# A minibinder against a Venteria pyrophosphokinase

The starting design is a 71-residue minibinder that rests mainly on a helical surface of its target, 2-amino-4-hydroxy-6-hydroxymethyldihydropteridine pyrophosphokinase from Candidatus Venteria ishoeyi. All structures and outcomes here are model predictions, untested by experiment.

Target: MITTYIGLGSNLNDPVQQLNTAIKHLQQLKHCKFITCSPFYCSTALLAVDNQQAQPDYLNAVVVLETTLSAEDLLLCLQAIEQQQGRQRNGLRWSARTLDLDILLYGETTIDMPHLQVPHPELTQRNFVIYPLYDVAPDLCLPDGAALQYLRQHCETQGIQAY

Starting binder: QSFLSKEEEDEIFKEFKDEMIEYVKEADEDFYEELKEIIDDYEEKNEDFIYFIVRLLRLERKIEEKRKRRQ

A model of the two together, with the target as the first chain:
């Protein structure tokens, strides 16, 4: 069994329901054991400068799985969930962006293929990844030796809050 | 509570099926029997819907890899 960390994100078509539905699919994946899910985090676009309220309350979370799937087979499962949720009856025309599922980490490995990069490139760049990841794995060190605690202490604190 | 009804699932299944049949016929008909097996397994053997989609995605990847080797 390999411990893997899955990033979840949604800002369209009822993001809370999209994340809850995705978590249910992740709980049911064969060859995987569901371990835990972080709290949800809400982030707002700081670029919404007109007099309308900014939109998207983007919701993010991290799920921890143990798996016997290869990283590539795991990716296919995540892509299948994205495809199924993106084609829900009311969302067929809007389906391209309803849910993002990403492999953040796959054990202690580094993977660099055209369609799969692990650790995920956004992991160290975004508070909406770092915050939920820290909640589920505060003692984590990345394959390059970076401590998640250090990343958490030094990432942007604006524009994100627990949901 | 379930997030998809059986009717919704059947509609999405038909979309995936029709799209993949067209894709395989255009891209490489040698894979049609494998596609048919994937479709029949879902329809006849009560296979999980997510794993049906996984099999379609894997088939698409296999076809695309064969095309790249022929270039």
């Amino acid at each position: 069994m390999i411990t893997t960390y899955i990033g979840l994100g949604s800002n369209l078509n009822d993001p809370v329901q999209q994340l809850n539905t995705a978590i249910k699919h992740l709980q049911q994946l064969k060859h995987c054991k569901f371990i835990t899910c972080s709290p949800f985090y809400c982030s707002t676009a700081l670029l919404a400068v007109d007099n309308q309220q900014a939109q998207p309350d983007y919701l993010n979370a991290v799920v921890v799985l143990e798996t016997t799937l290869s990283a590539e087979d795991l990716l296919l499962c995540l892509q299948a969930i994205e495809q199924q949720q993106g084609r829900q009856r009311n969302g067929l025309r809007w389906s391209a962006r309803t849910l993002d599922l990403d492999i953040l980490l796959y054990g202690e490995t580094t993977i660099d293929m055209p369609h799969l990069q692990v650790p995920h490139p956004e992991l160290t760049q975004r508070n909406f990844v770092i915050y939920p990841l820290y909640d589920v794995a505060p003692d984590l060190c990345l394959p390059d030796g970076a401590a998640l605690q250090y990343l958490r202490q030094h990432c942007e604190t604006q524009g994100i809050q627990a949901y | 509570q379930s997030f998809l009804s059986k009717e919704e699932e059947d509609e999405i299944f038909k979309e995936f099926k029709d799209e993949m049949i067209e894709y395989v016929k255009e891209a490489d008909e040698d894979f049609y029997e494998e596609l048919k097996e994937i479709i029949d397994d879902y329809e006849e053997k009560n296979e999980d819907f997510i794993y049906f989609i996984v099999r379609l995605l894997r088939l698409e990847r296999k076809i695309e890899e064969k095309r790249k080797r022929r270039q």

Binder helix 3 lays I50, I53, V54 and L57 along the target stretch from L76 to Q84, while binder R58 and R61 form salt bridges with target D73 and E72. Helix 1 offers E15 and E19 to target R87, and F3 in the binder's N-terminal loop lies against target K24 and H25. Each mutant alters the binder and is compared with the template, the best design so far.

## The N-terminal loop and its neighbors

Q1S/F3I/I53F is computed to be unfavorable. Binder S1 makes a backbone hydrogen bond to target Q28, I3 also reaches Q28, and F53 extends to target Q83. However, binder E15 loses its salt bridge to target R87, and I50 leaves target Q84. The new contacts apparently do not compensate, and the template stays.

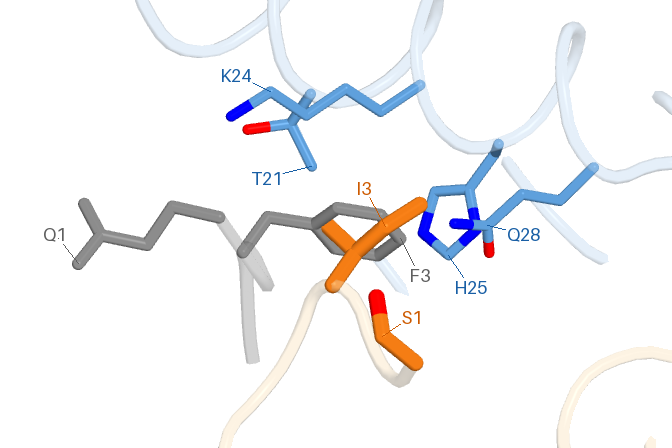
F3I and Q1S near target T21, K24, H25 and Q28, with the old binder laid onto the new pose, old side chains gray, new ones orange and target residues blue. Each close-up shows one of several predicted models, with close polar atoms joined by dashes; only those that persist from model to model count as bonds in the text.

F3I/E19D is computed to be favorable and becomes the template. Isoleucine keeps the phenylalanine's contacts with target K24 and H25 and adds Q28, while the shorter aspartate preserves the salt bridge to target R87. A branched aliphatic side chain may fit this patch well, though the credit belongs to the pair.

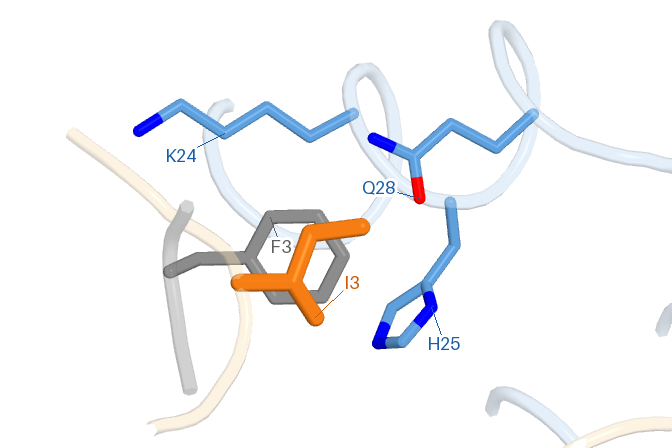
F3I beside target K24, H25 and Q28, with the old binder laid onto the new pose.

## Helix 3 and the flanking contacts

For L4V/R58A/E60Q, the computed effect is strongly unfavorable, and the binder can no longer be placed reliably. In the template, L4 touches target Q88, R58 pairs with target D73 and leans on L76, and E60 has no consistent partner. Alanine cannot make that salt bridge, a plausible but unisolated cause.

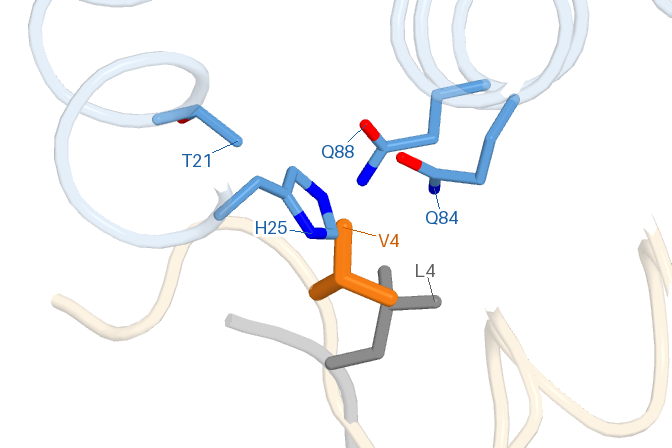
L4V near target T21, H25, Q84 and Q88, with the mutant laid onto the earlier pose.

E15I/I50L is computed to be highly unfavorable, leaving the binding mode uncertain. The template's E15 only grazes target R87 and G91, whereas I50 nestles among target H25, I81 and Q84. Leucine branches differently and may fit poorly there, or the problem may be losing an acid near the target's arginine.

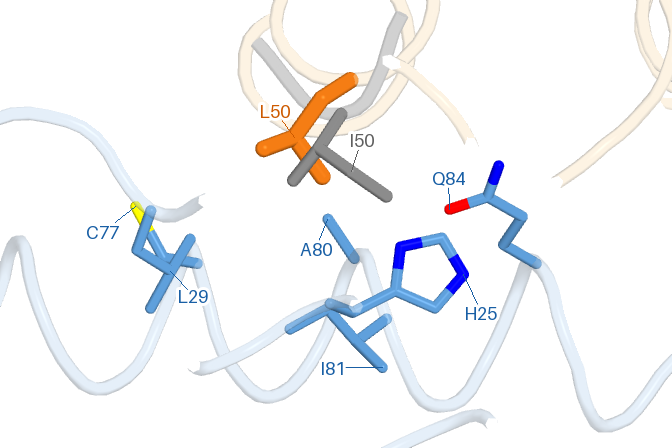
I50L amid target H25, L29, C77, A80, I81 and Q84.

The mutant F49L/K68R is computed to be favorable and is carried forward. Leucine touches target Q84 as phenylalanine did, and neither residue at 68 engages the target steadily. Binder I50 now meets target A80, and binder Y51 rests on target K30 and hydrogen-bonds to its backbone, although I12 leaves target R87. The smaller residue at 49 may let helix 3 settle differently.

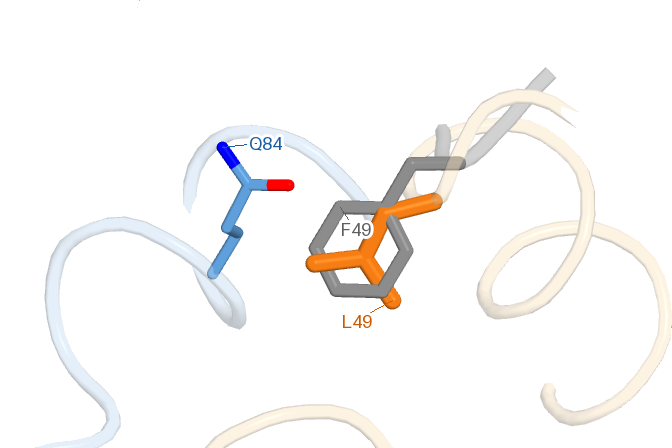
F49L next to target Q84.

I3R/L57W is computed to be very unfavorable, with no dependable arrangement of the complex. The template's I3 covers target K24, H25 and Q28, and its L57 sits against target Q79 and A80. Arginine could be repelled by the lysine, and tryptophan could be too bulky where the helices meet.

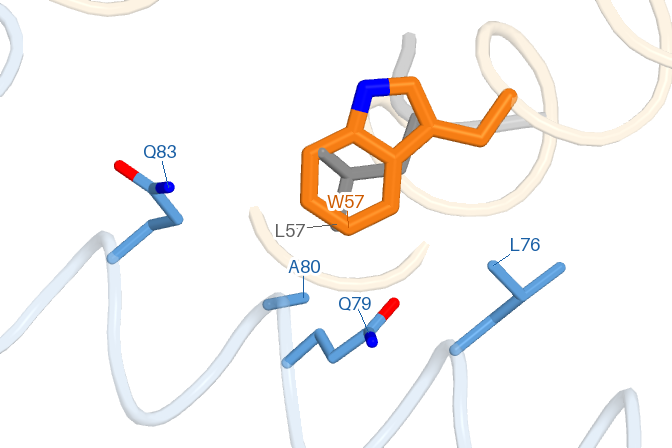
L57W facing target L76, Q79, A80 and Q83.

With F16P/I53V/E60D, the computed result is sharply unfavorable and the binder's position is unresolved. The changes replace F16, which lies against target Q83 and R87, shorten I53 over target A80 and Q84, and trim the noncontacting E60. Proline lacks a backbone amide hydrogen and may disrupt helix 1, though all three changes remain suspects.

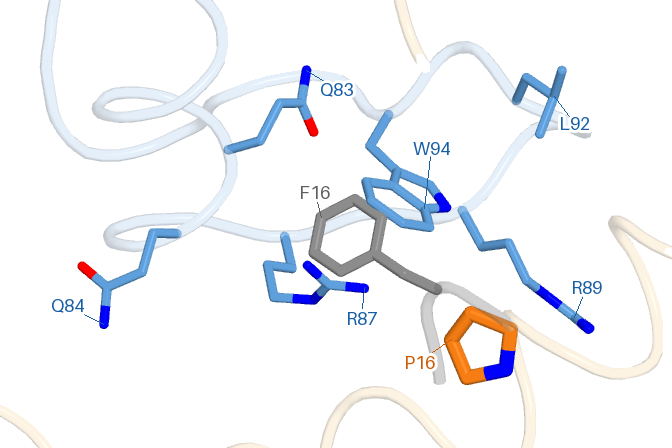
F16P near target Q83, Q84, R87, R89, L92 and W94.

## Around target A80 and Q84

I3R/I50T is computed to be markedly unfavorable. Arginine gives up isoleucine's contacts with target K24 and H25 and merely brushes Q28. Threonine hydrogen-bonds to target Q84 but no longer lies against H25, A80 or I81. Binder Q1 also loses its backbone bond to target Q28, so the N-terminal loop seems to be loosening.

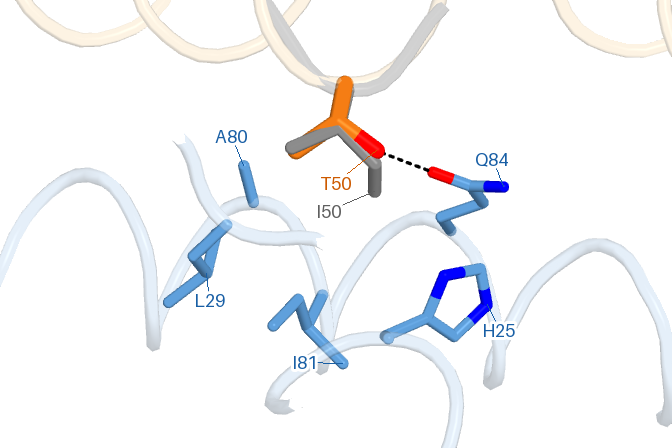
I50T among target H25, L29, A80, I81 and Q84.

M20V/L49F proves strongly unfavorable in the computation, yielding no trustworthy pose. The template's M20 has no steady target partner, and its L49 touches target Q84. Earlier templates accommodated F49, so valine may be disturbing the binder's own fold, but the contacts do not explain the result.

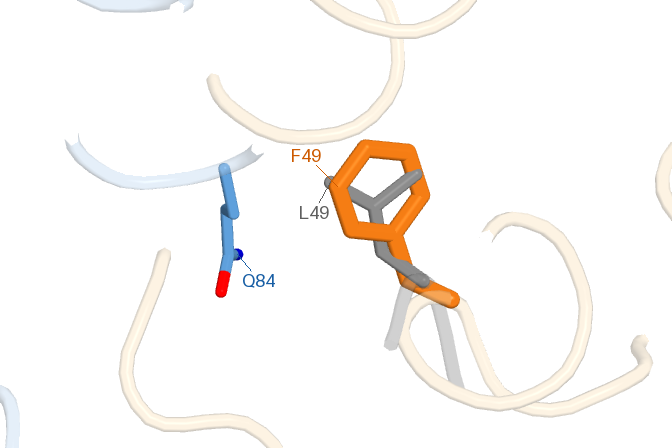
L49F beside target Q84.

I53F on its own is computed to be highly unfavorable. The ring keeps isoleucine's contacts with target A80 and Q84 and adds Q83, but binder F16 loses Q83 and binder Q1 loses its bond to target Q28. Both mutants containing F53 shed contacts elsewhere, suggesting that the ring displaces its neighbors.

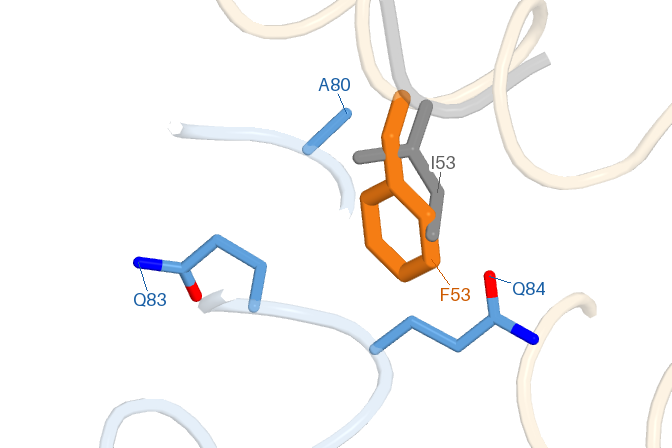
I53F against target A80, Q83 and Q84.

The single change I50M is computed to be unfavorable. Methionine retains target H25, A80 and I81 but drops Q84. Binder L49 also leaves Q84, and Y51 parts from target K30. Hydrophobicity alone seems insufficient at this position, where engaging the target glutamine may matter.

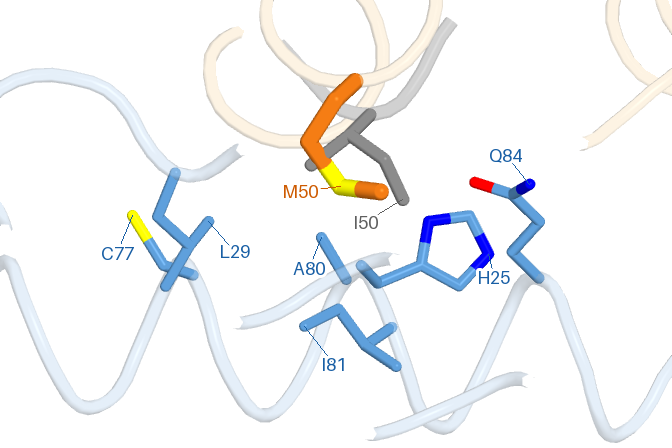
I50M surrounded by target H25, L29, C77, A80, I81 and Q84.

E15S/F16A/I50Q is computed to be favorable, giving a new template. Glutamine trades isoleucine's nonpolar contacts for hydrogen bonds to target Q84 and the backbone of target C77; its amide may bridge a gap that threonine is too short to span. Serine replaces the salt bridge that E15 makes in the template to target R87 with a hydrogen bond, keeping the backbone bond too. Alanine retains R87 but releases target Q83, which binder I53 picks up, while binder I12 gains target Q84 and R87. Smaller side chains may let helix 1 approach more closely, but no change is isolated.

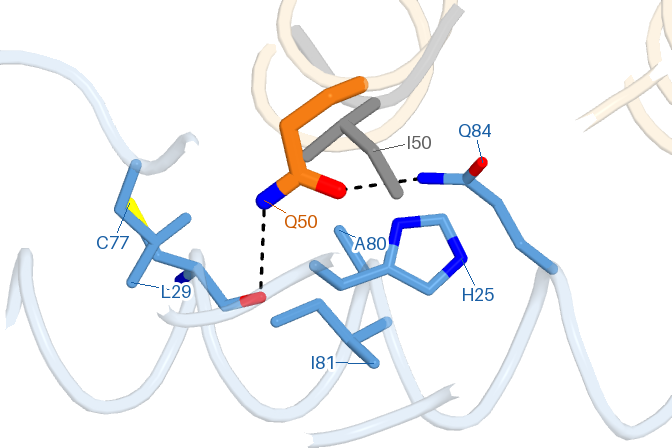
I50Q amid target H25, L29, C77, A80, I81 and Q84.

## The loops and the rim of the interface

D48P is computed to be essentially neutral, and the template is retained. This binder loop aspartate only skims target K30, and proline makes no lasting contact, so little appears to be at stake.

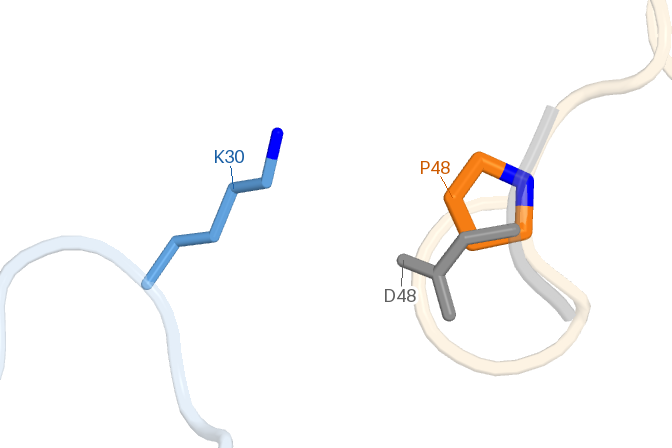
D48P near target K30.

For L4Y, the computed effect is favorable, and the change is kept. Leucine reaches only target Q88, whereas tyrosine lies against target H25, Q84 and Q88 and hydrogen-bonds to H25. This lone change earns the credit, probably because a broad ring with a polar tip can link two target helices.

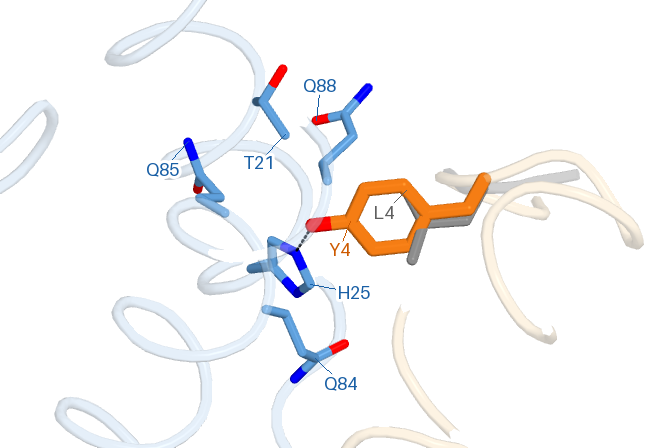
L4Y among target T21, H25, Q84, Q85 and Q88.

S15E/Q50H/R61L is computed to be very unfavorable. Glutamate touches target R87 without serine's hydrogen bonds. Histidine keeps the bond to the backbone of target C77 and contacts C77 and A80, but loses the bond to Q84. Leucine at 61 meets target L76 as arginine did. Binder E8 also loses its bond to target Q88, so a thinner polar network is a plausible cause.

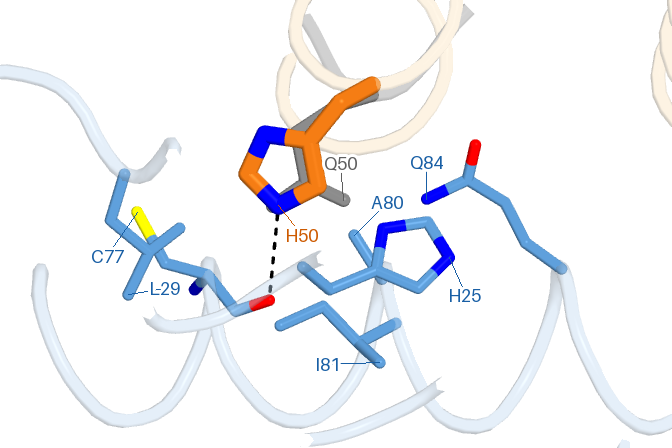
Q50H with target H25, L29, C77, A80, I81 and Q84.

Y4H/I12H/R61L is computed to be strongly unfavorable. H4 keeps tyrosine's hydrogen bond to target H25 but not its broad surface contact. H12 touches target Q83 and Q84, abandoning isoleucine's R87 and Q88, and L61 has only a glancing contact with target L76. Binder S15 and E8 lose their bonds to target R87 and Q88, suggesting that helix 1 shifts.

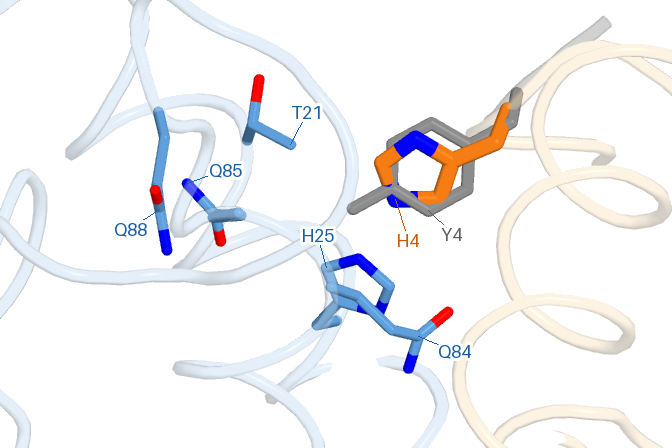
Y4H near target T21, H25, Q84, Q85 and Q88.

## What the target wants from a binder

The best design carries F3I/L4Y/E15S/F16A/E19D/F49L/I50Q/K68R. It is computed to be far more favorable than the start, with a confidently predicted interface.

Final binder: QSIYSKEEEDEIFKSAKDDMIEYVKEADEDFYEELKEIIDDYEEKNEDLQYFIVRLLRLERKIEEKRRRRQ

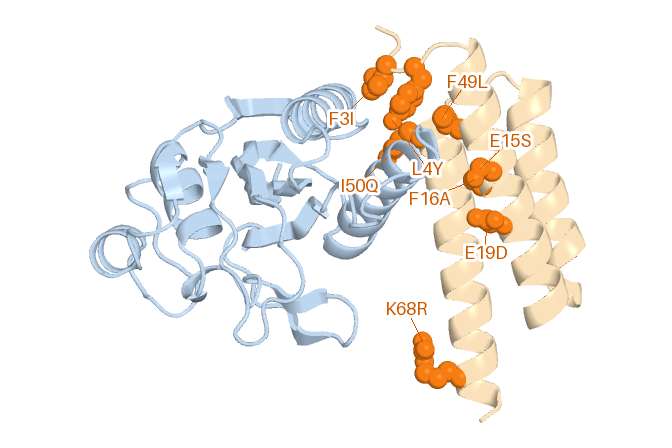
The final complex, with the target pale blue, the binder pale orange and side chains that differ from the start as orange spheres.

The predictions favor medium-sized aliphatic residues at binder positions 49, 53, 54 and 57, covering the target helix from L76 to Q84. Within that strip, glutamine at 50 bonds to both target C77 and Q84, and binder R58 supplies a countercharge for target D73. The target patch around H25 suits isoleucine at 3 and tyrosine at 4. Target R87 is met by binder I12, small residues at 15 and 16, and an acid at 19.

The clearest changes to avoid are phenylalanine at 53 and methionine at 50, each computed to be unfavorable alone. Arginine at 3, proline at 16, tryptophan at 57, alanine at 58 and leucine at 61 are also suspect, though they appear only in combinations. Throughout, the predictions favor new contacts that leave the surrounding interface well seated.